# Mutating a nanobody against ThiS

The target is the bacterial thiamine biosynthesis protein ThiS.

Target sequence: MAKKVKVRILGSNVVREVTLEEAREILEDTYNDPVGGFIADARTGEVITQLNPDVEEIVVIEQMIGGG

Starting nanobody, numbered sequentially along the chain: QVQLQESGGGLVQAGGSLRLSCAKSGRRATLFVMGWFRQAPGKEREFVAAIDWLDESTNYADSVKGRFTILRDKGMNTAYLQMNSLEPEDTAVYYCAAGYELSTSPSGYEFWGQGTQVTVSS

Folding the sequences together gives this model.
Amino acid sequence: MAKKVKVRILGSNVVREVTLEEAREILEDTYNDPVGGFIADARTGEVITQLNPDVEEIVVIEQMIGGG
Amino acid sequence: QVQLQESGGGLVQAGGSLRLSCAKSGRRATLFVMGWFRQAPGKEREFVAAIDWLDESTNYADSVKGRFTILRDKGMNTAYLQMNSLEPEDTAVYYCAAGYELSTSPSGYEFWGQGTQVTVSS
């Protein structure tokens, strides 16, 4: 069975479990998006650009979050 | 930033077919679900179909099962609704929606198109 990663969307109540491959696609699409955005490791709060095997949950941070 | 644009609506005779398209501008990888709703005059907006963007699992309203098929093309960033065996009661404005998880309620979706008219005549 493929490893699963939880994807949390900051500012929403949604958490989606995805495969590691799908999580990498999300990370790539986020950083390639002209609008911008970034991914953080939910446990450490660190902004990441790659998925280490230890990462269990990521937070996707879109430009419109944080009151803005 | 995310905009949805429907196309493909029109007038068709009963028993006919139409294919609706919903082009999504902007790539929000977190929009895991796209769906279709419809609203006939004097009625509430009702769920038609939804597709999971990642695994392609589908959900249909009972009234359209076996007649309608929802599809997606990741490369074109587009969802489709193939509507076969159309009946006059399918006449409605059809709305494309995108959200983070499956819902049969309009309130469960974050982004909406402006709608496209489908009219089925006898």

All structures and outcomes here are computed predictions, and none has been checked by experiment.

## Y100->H

Relative to the starting design, which is the first baseline, Y100->H does not appreciably alter the predicted association with the target. In the binder's CDR3, Y100 lies against target I9 and V14, and the smaller histidine ring keeps both contacts. The pose shifts, giving the backbone of binder A29 a hydrogen bond to target D29 but bringing binder E110 near the like-charged target E62. These effects may cancel, and the mutation is not kept.

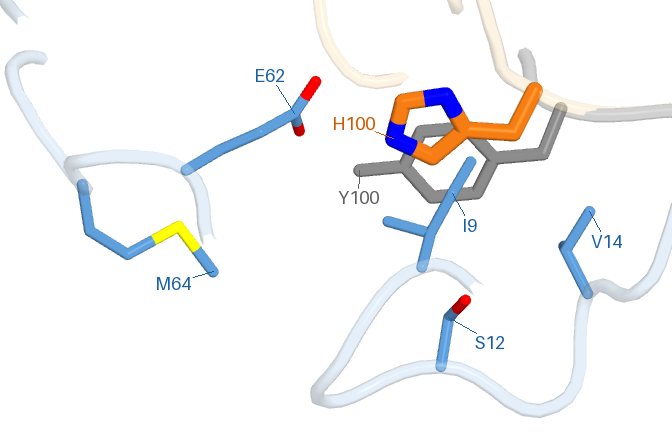
Y100->H beside target I9, S12, V14, E62 and M64, with the old side chain in gray, the new one in orange and target residues in blue. In every panel, a dashed line is a polar contact in that particular model; only those that persist from model to model count as bonds in the text.

## E110->F

The E110->F mutant is predicted to be about as able to bind the target as the baseline. Neither glutamate nor phenylalanine at this CDR3 position makes a lasting contact with ThiS, which probably explains why so large a change in chemistry matters so little. The baseline stands.

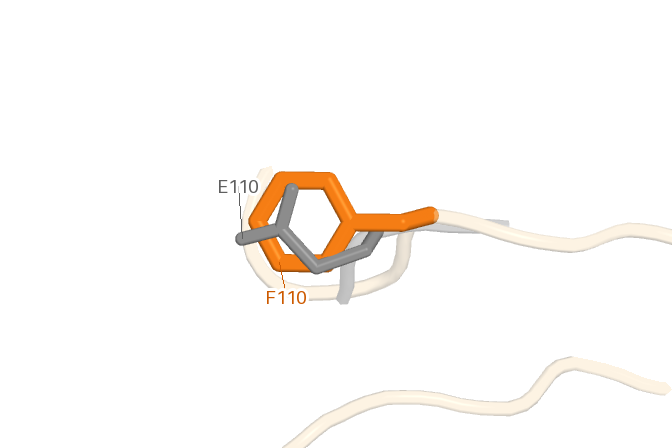
E110->F, with no target residue near enough to be drawn.

## F32->S

For F32->S, computed affinity is lower than the baseline's. F32, in CDR1, rests against target R16 and I26, whereas the serine mutant cannot be placed reliably on the target. A phenyl ring can cover both an aliphatic side chain and the long stem of an arginine, and serine is probably too small and polar to do either. F32 stays.

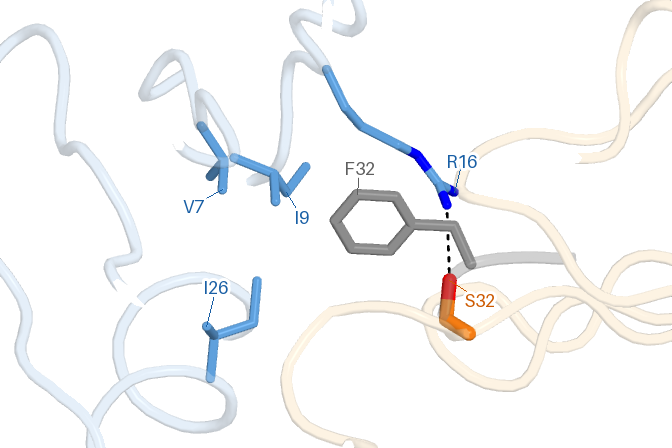
F32->S with target V7, I9, R16 and I26.

## A29->G + E110->F

The prediction for A29->G + E110->F is an improved binder. In CDR1, A29 sits against target I26 and D29, which glycine only grazes. Binder position 110 goes from having no steady partner to brushing target G66 and G67.

Such faint contacts do not explain the gain. Since E110->F alone changed little, the glycine appears to matter, either by itself or together with the phenylalanine. Losing the methyl group may let CDR1 settle more comfortably against the target helix. The double mutant becomes the baseline.

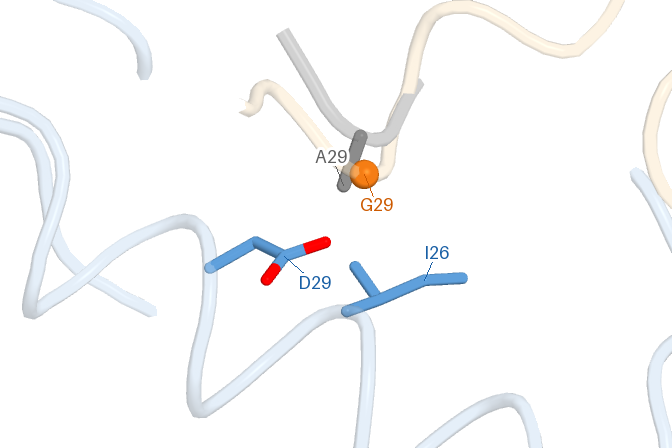
A29->G next to target I26 and D29.

## R28->N + T30->S + D52->H

R28->N + T30->S + D52->H greatly weakens the predicted association. In the baseline, CDR1 residue R28 forms salt bridges with target D33 and E62. Nearby, binder T30 contacts target I9, V60 and E62 and hydrogen-bonds to the last of these, while D52 in CDR2 pairs with target R16.

The mutant has no dependable binding mode. Asparagine and histidine cannot supply the original charges, and serine lacks threonine's nonpolar methyl group. Any of these losses could be responsible, and all three mutations are dropped.

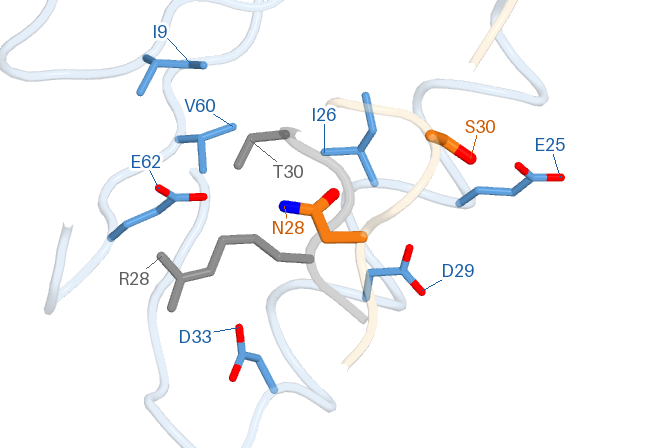
T30->S and R28->N, laid onto the baseline pose, with target I9, E25, I26, D29, D33, V60 and E62.

## Y100->H

On the baseline carrying G29 and F110, Y100->H is expected to leave the nanobody better able to bind. Here tyrosine contacts target I9, S12, V14 and I65 and hydrogen-bonds to E62. Histidine keeps I9, V14 and the hydrogen bond, while trading S12 and I65 for M64. Elsewhere, binder F111 gains a contact with target I65, and binder K74 loses its salt bridge to target E25.

The smaller ring may leave room for F111 to reach the target's tail. The same mutation made little difference in the starting design, perhaps because E110 was then present to repel target E62. A mutation's value can thus depend on its background, and H100 is now carried forward.

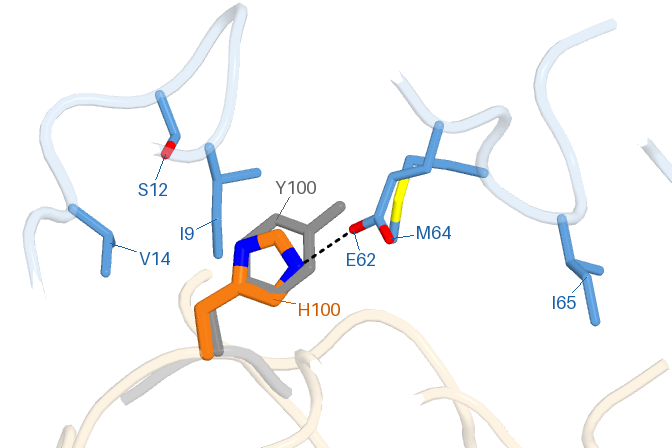
Y100->H among target I9, S12, V14, E62, M64 and I65.

## R27->Y + D52->N + E101->T

With R27->Y + D52->N + E101->T, modelled affinity falls far below the baseline's. Binder R27, in CDR1, makes a salt bridge with target D29, and binder D52 makes one with target R16. E101, in CDR3, touches target V14.

The mutant's position on ThiS is uncertain, so its new contacts cannot be read. Removing two complementary charges is a plausible cause, since even the similarly shaped asparagine cannot replace aspartate in an ion pair. The mutations are not tested separately, and none is kept.

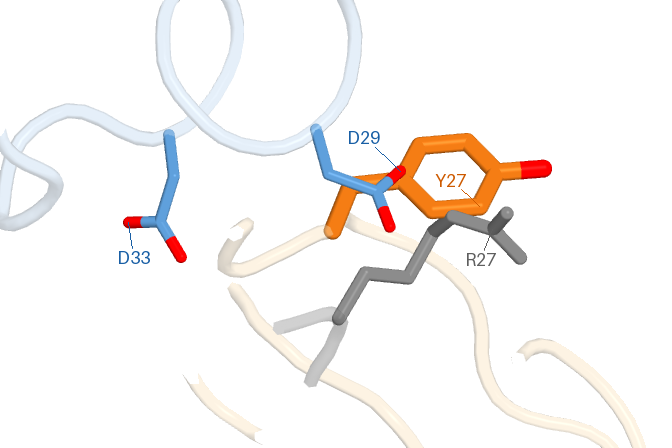
R27->Y near target D29 and D33.

## G29->D + L54->T

G29->D + L54->T is predicted to give a severely impaired binder. In the baseline, the backbone of binder G29 hydrogen-bonds to target D29, and L54 in CDR2 leans on target R16 and E22. No convincing complex emerges for the mutant.

An aspartate here would add bulk at a close approach and set one negative charge beside another. Threonine, meanwhile, offers less reach and less nonpolar surface than leucine. Either could contribute, and the baseline is unchanged.

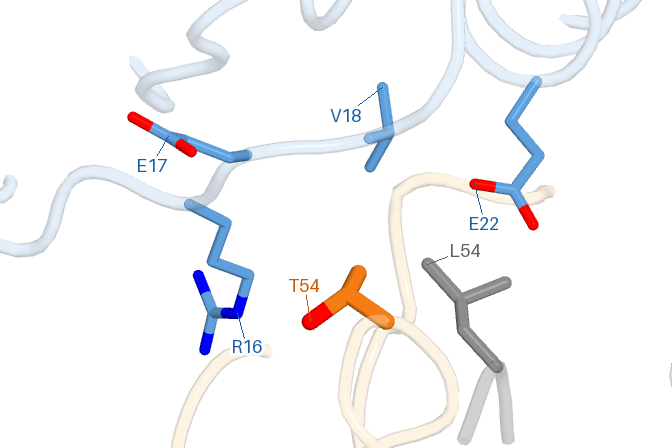
L54->T with target R16, E17, V18 and E22.

## G29->H + F32->I + F111->V

Relative to the baseline, G29->H + F32->I + F111->V sharply weakens the computed association. The original binder residues serve separate areas: G29 bonds through its backbone to target D29, F32 covers target R16 and I26, and F111 in CDR3 meets target M64 and I65.

Again the mutant has no trustworthy placement. Histidine may crowd the helix, while isoleucine and valine, though hydrophobic, may be too short to stand in for the rings. The blame cannot be divided, and all three are discarded.

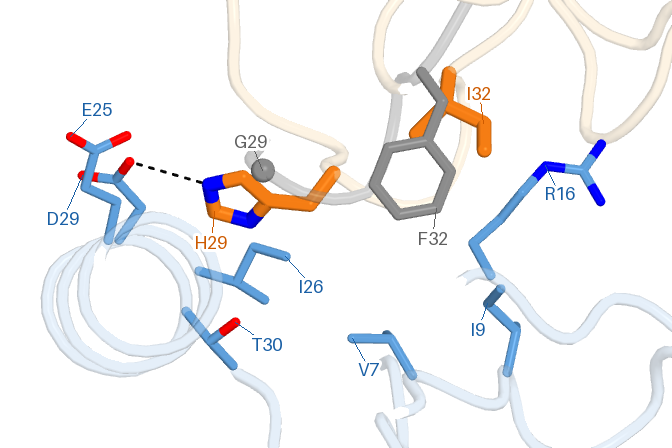
G29->H and F32->I with target V7, I9, R16, E25, I26, D29 and T30.

## L54->Y

L54->Y is expected to leave the nanobody roughly as able to bind as before. Leucine contacts target R16 and E22, whereas tyrosine lies along the helix at E22 and I26. Binder F32 gains target V7 and V14, and the salt bridge from binder K74 to target E25 returns, but binder F111 loses target M64. The site evidently accommodates a larger ring without clear net benefit, so L54 remains for now.

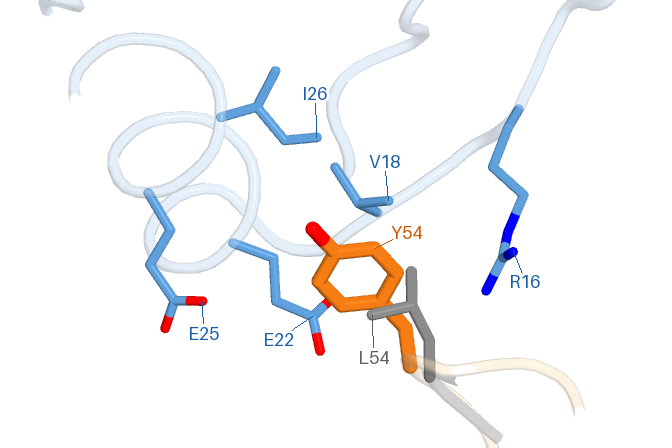
L54->Y beside target R16, V18, E22, E25 and I26.

## E101->Q

For E101->Q, predicted affinity is similar to the baseline's. Glutamate and glutamine both touch target V14. They are nearly the same shape, and valine offers no charge to pair with, so this contact probably depends on the side chain's carbon stem. The mutation is not adopted at this step.

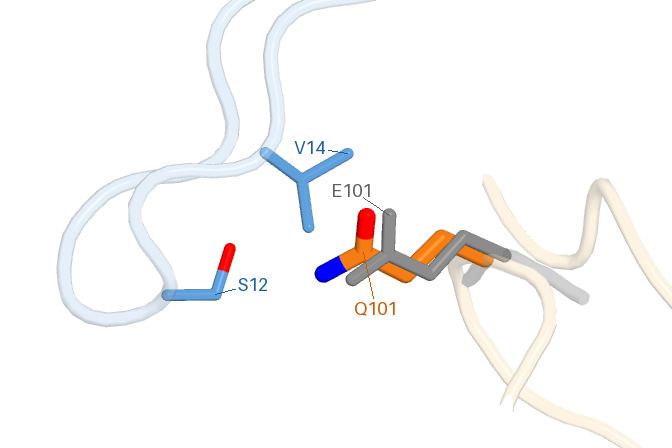
E101->Q near target S12 and V14.

## L54->Y + E101->Q + F111->L

The computed verdict on L54->Y + E101->Q + F111->L is an improved binder. Y54 gives up leucine's contact with target R16 and spans V18, E22 and I26. Q101 stays on target V14, and L111 keeps target I65 but lets go of M64.

Other binder residues adjust as well. F32 leaves target I26 and gains V7 and I9, and R28 picks up target I65. H100 loses both target M64 and its hydrogen bond to E62.

One reading is that Y54 takes over I26 while F32 settles into the hydrophobic strand surface. However, L54->Y and E101->Q each did little alone, and F111->L is never tested alone, so the gain could come from the leucine or from the combination. All three enter the baseline.

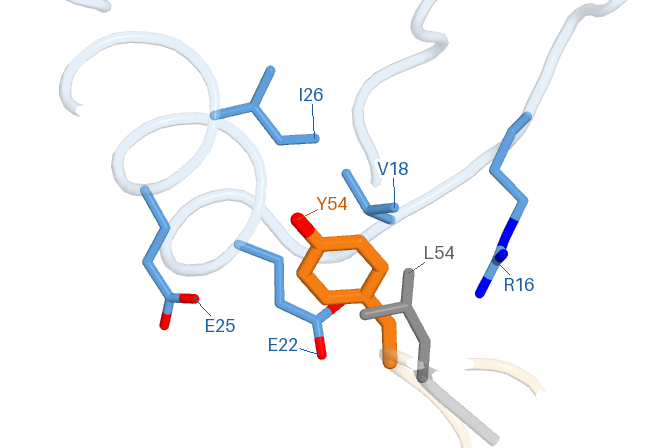
L54->Y in the triple mutant, with target R16, V18, E22, E25 and I26.

## R28->F + F32->Y

R28->F + F32->Y markedly weakens the predicted association. Binder R28 forms salt bridges with target D33 and E62, hydrogen-bonds to the backbone of Q63 and touches I65. Phenylalanine retains only a contact with D33. At binder position 32, tyrosine keeps target R16 but exchanges V7, I9 and V14 for I26. Binder Y54 gains a hydrogen bond to target D29 and loses E22, while binder G29 loses its backbone bond to D29.

A neutral ring cannot reproduce arginine's polar network, and the added hydroxyl at position 32 may fit poorly among nonpolar side chains. Their separate effects are unknown, and neither mutation is kept.

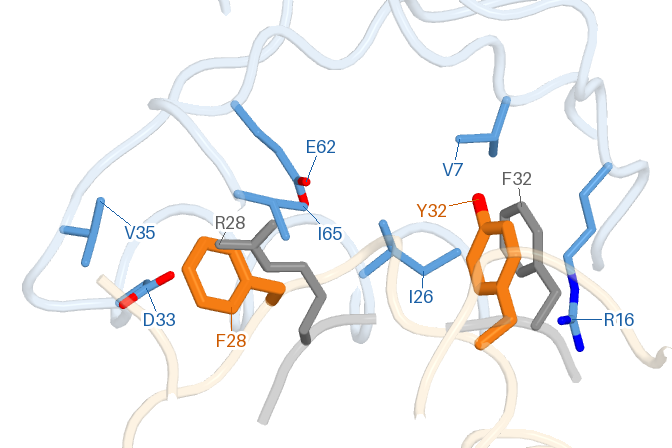
R28->F and F32->Y with target V7, R16, I26, D33, V35, E62 and I65.

## R27->N

R27->N is predicted to leave the nanobody far less able to bind. Both arginine and asparagine touch target D29, so the contacts do not explain the drop. Arginine formed a salt bridge there in an earlier baseline, and its positive charge may still help near this acidic surface, or it may support the shape of CDR1. R27 stays.

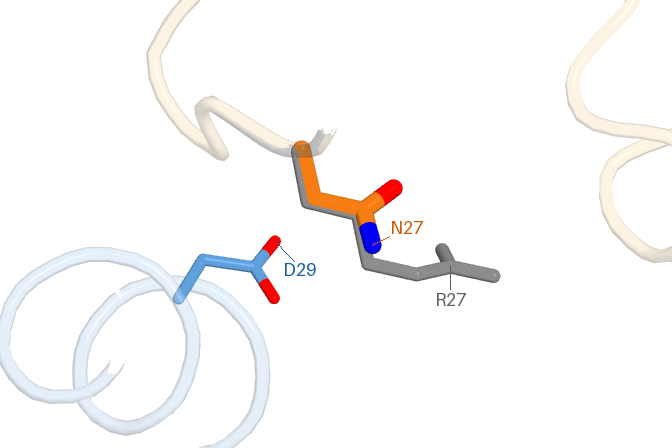
R27->N beside target D29.

## F32->D + D52->S + F110->Y

For F32->D + D52->S + F110->Y, computed affinity is much lower than the baseline's. Binder F32 covers target V7, I9, V14 and R16, binder D52 pairs with R16, and binder F110 now rests on target I65.

The mutant cannot be positioned with confidence. Aspartate would put a charge against a largely hydrophobic patch, and serine would forfeit a salt bridge. The hydroxyl added at position 110 seems milder, but its effect is not isolated. The baseline holds.

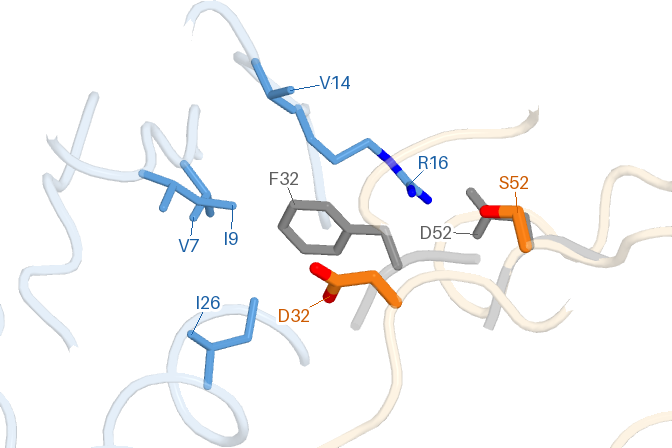
F32->D and D52->S, laid onto the baseline pose, with target V7, I9, V14, R16 and I26.

## F32->N + D55->E

F32->N + D55->E is predicted to yield a badly impaired binder. In the baseline, F32 occupies the patch formed by target V7, I9, V14 and R16, and D55 in CDR2 makes its own salt bridge to R16. The mutant shows no reliable binding geometry.

Glutamate preserves the charge, though its extra length could disturb the pairing. Asparagine is the likelier cause, given that serine alone at position 32 was also unfavorable. Neither mutation is retained.

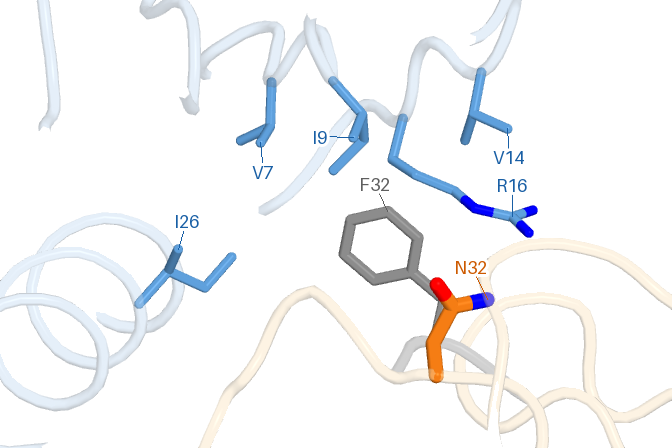
F32->N with target V7, I9, V14, R16 and I26.

## The resulting design

The best design overall carries A29->G + L54->Y + Y100->H + E101->Q + E110->F + F111->L. It is predicted to bind far better than the starting nanobody, and its interface is modelled with confidence.

Final sequence: QVQLQESGGGLVQAGGSLRLSCAKSGRRGTLFVMGWFRQAPGKEREFVAAIDWYDESTNYADSVKGRFTILRDKGMNTAYLQMNSLEPEDTAVYYCAAGHQLSTSPSGYFLWGQGTQVTVSS

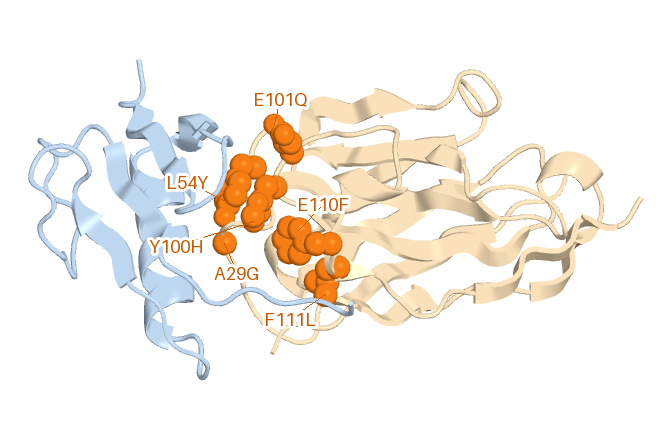
The final complex, with the target in pale blue, the binder in pale orange and side chains that differ from the start as orange spheres.

## What ThiS wants from a binder

The predictions favor a hydrophobic center, with binder F32 against target V7, I9, V14 and R16. Every mutant that replaces this phenylalanine fares worse, although only serine is tested alone. Beside it, binder T30 offers nonpolar surface to target I9 and V60 and a hydrogen bond to E62, while H100 contacts I9 and V14.

Around this center, the models favor complementary charges: arginines at binder positions 27 and 28 facing target D29, D33 and E62, and aspartates at 52 and 55 facing target R16. Framework K74 also pairs with target E25, though one improved mutant does without that bridge. The evidence is most direct for R27, since R28, D52 and D55 change only alongside other residues.

Glycine is favored at binder position 29, where the backbone approaches target D29. The edges appear more tolerant, accepting leucine or tyrosine at 54 and glutamate or glutamine at 101, with hydrophobic residues at 110 and 111 meeting target I65. The changes to avoid, on these predictions, are small or polar replacements for F32, bulky or acidic residues at 29, and loss of the charges at 27, 28 and 52.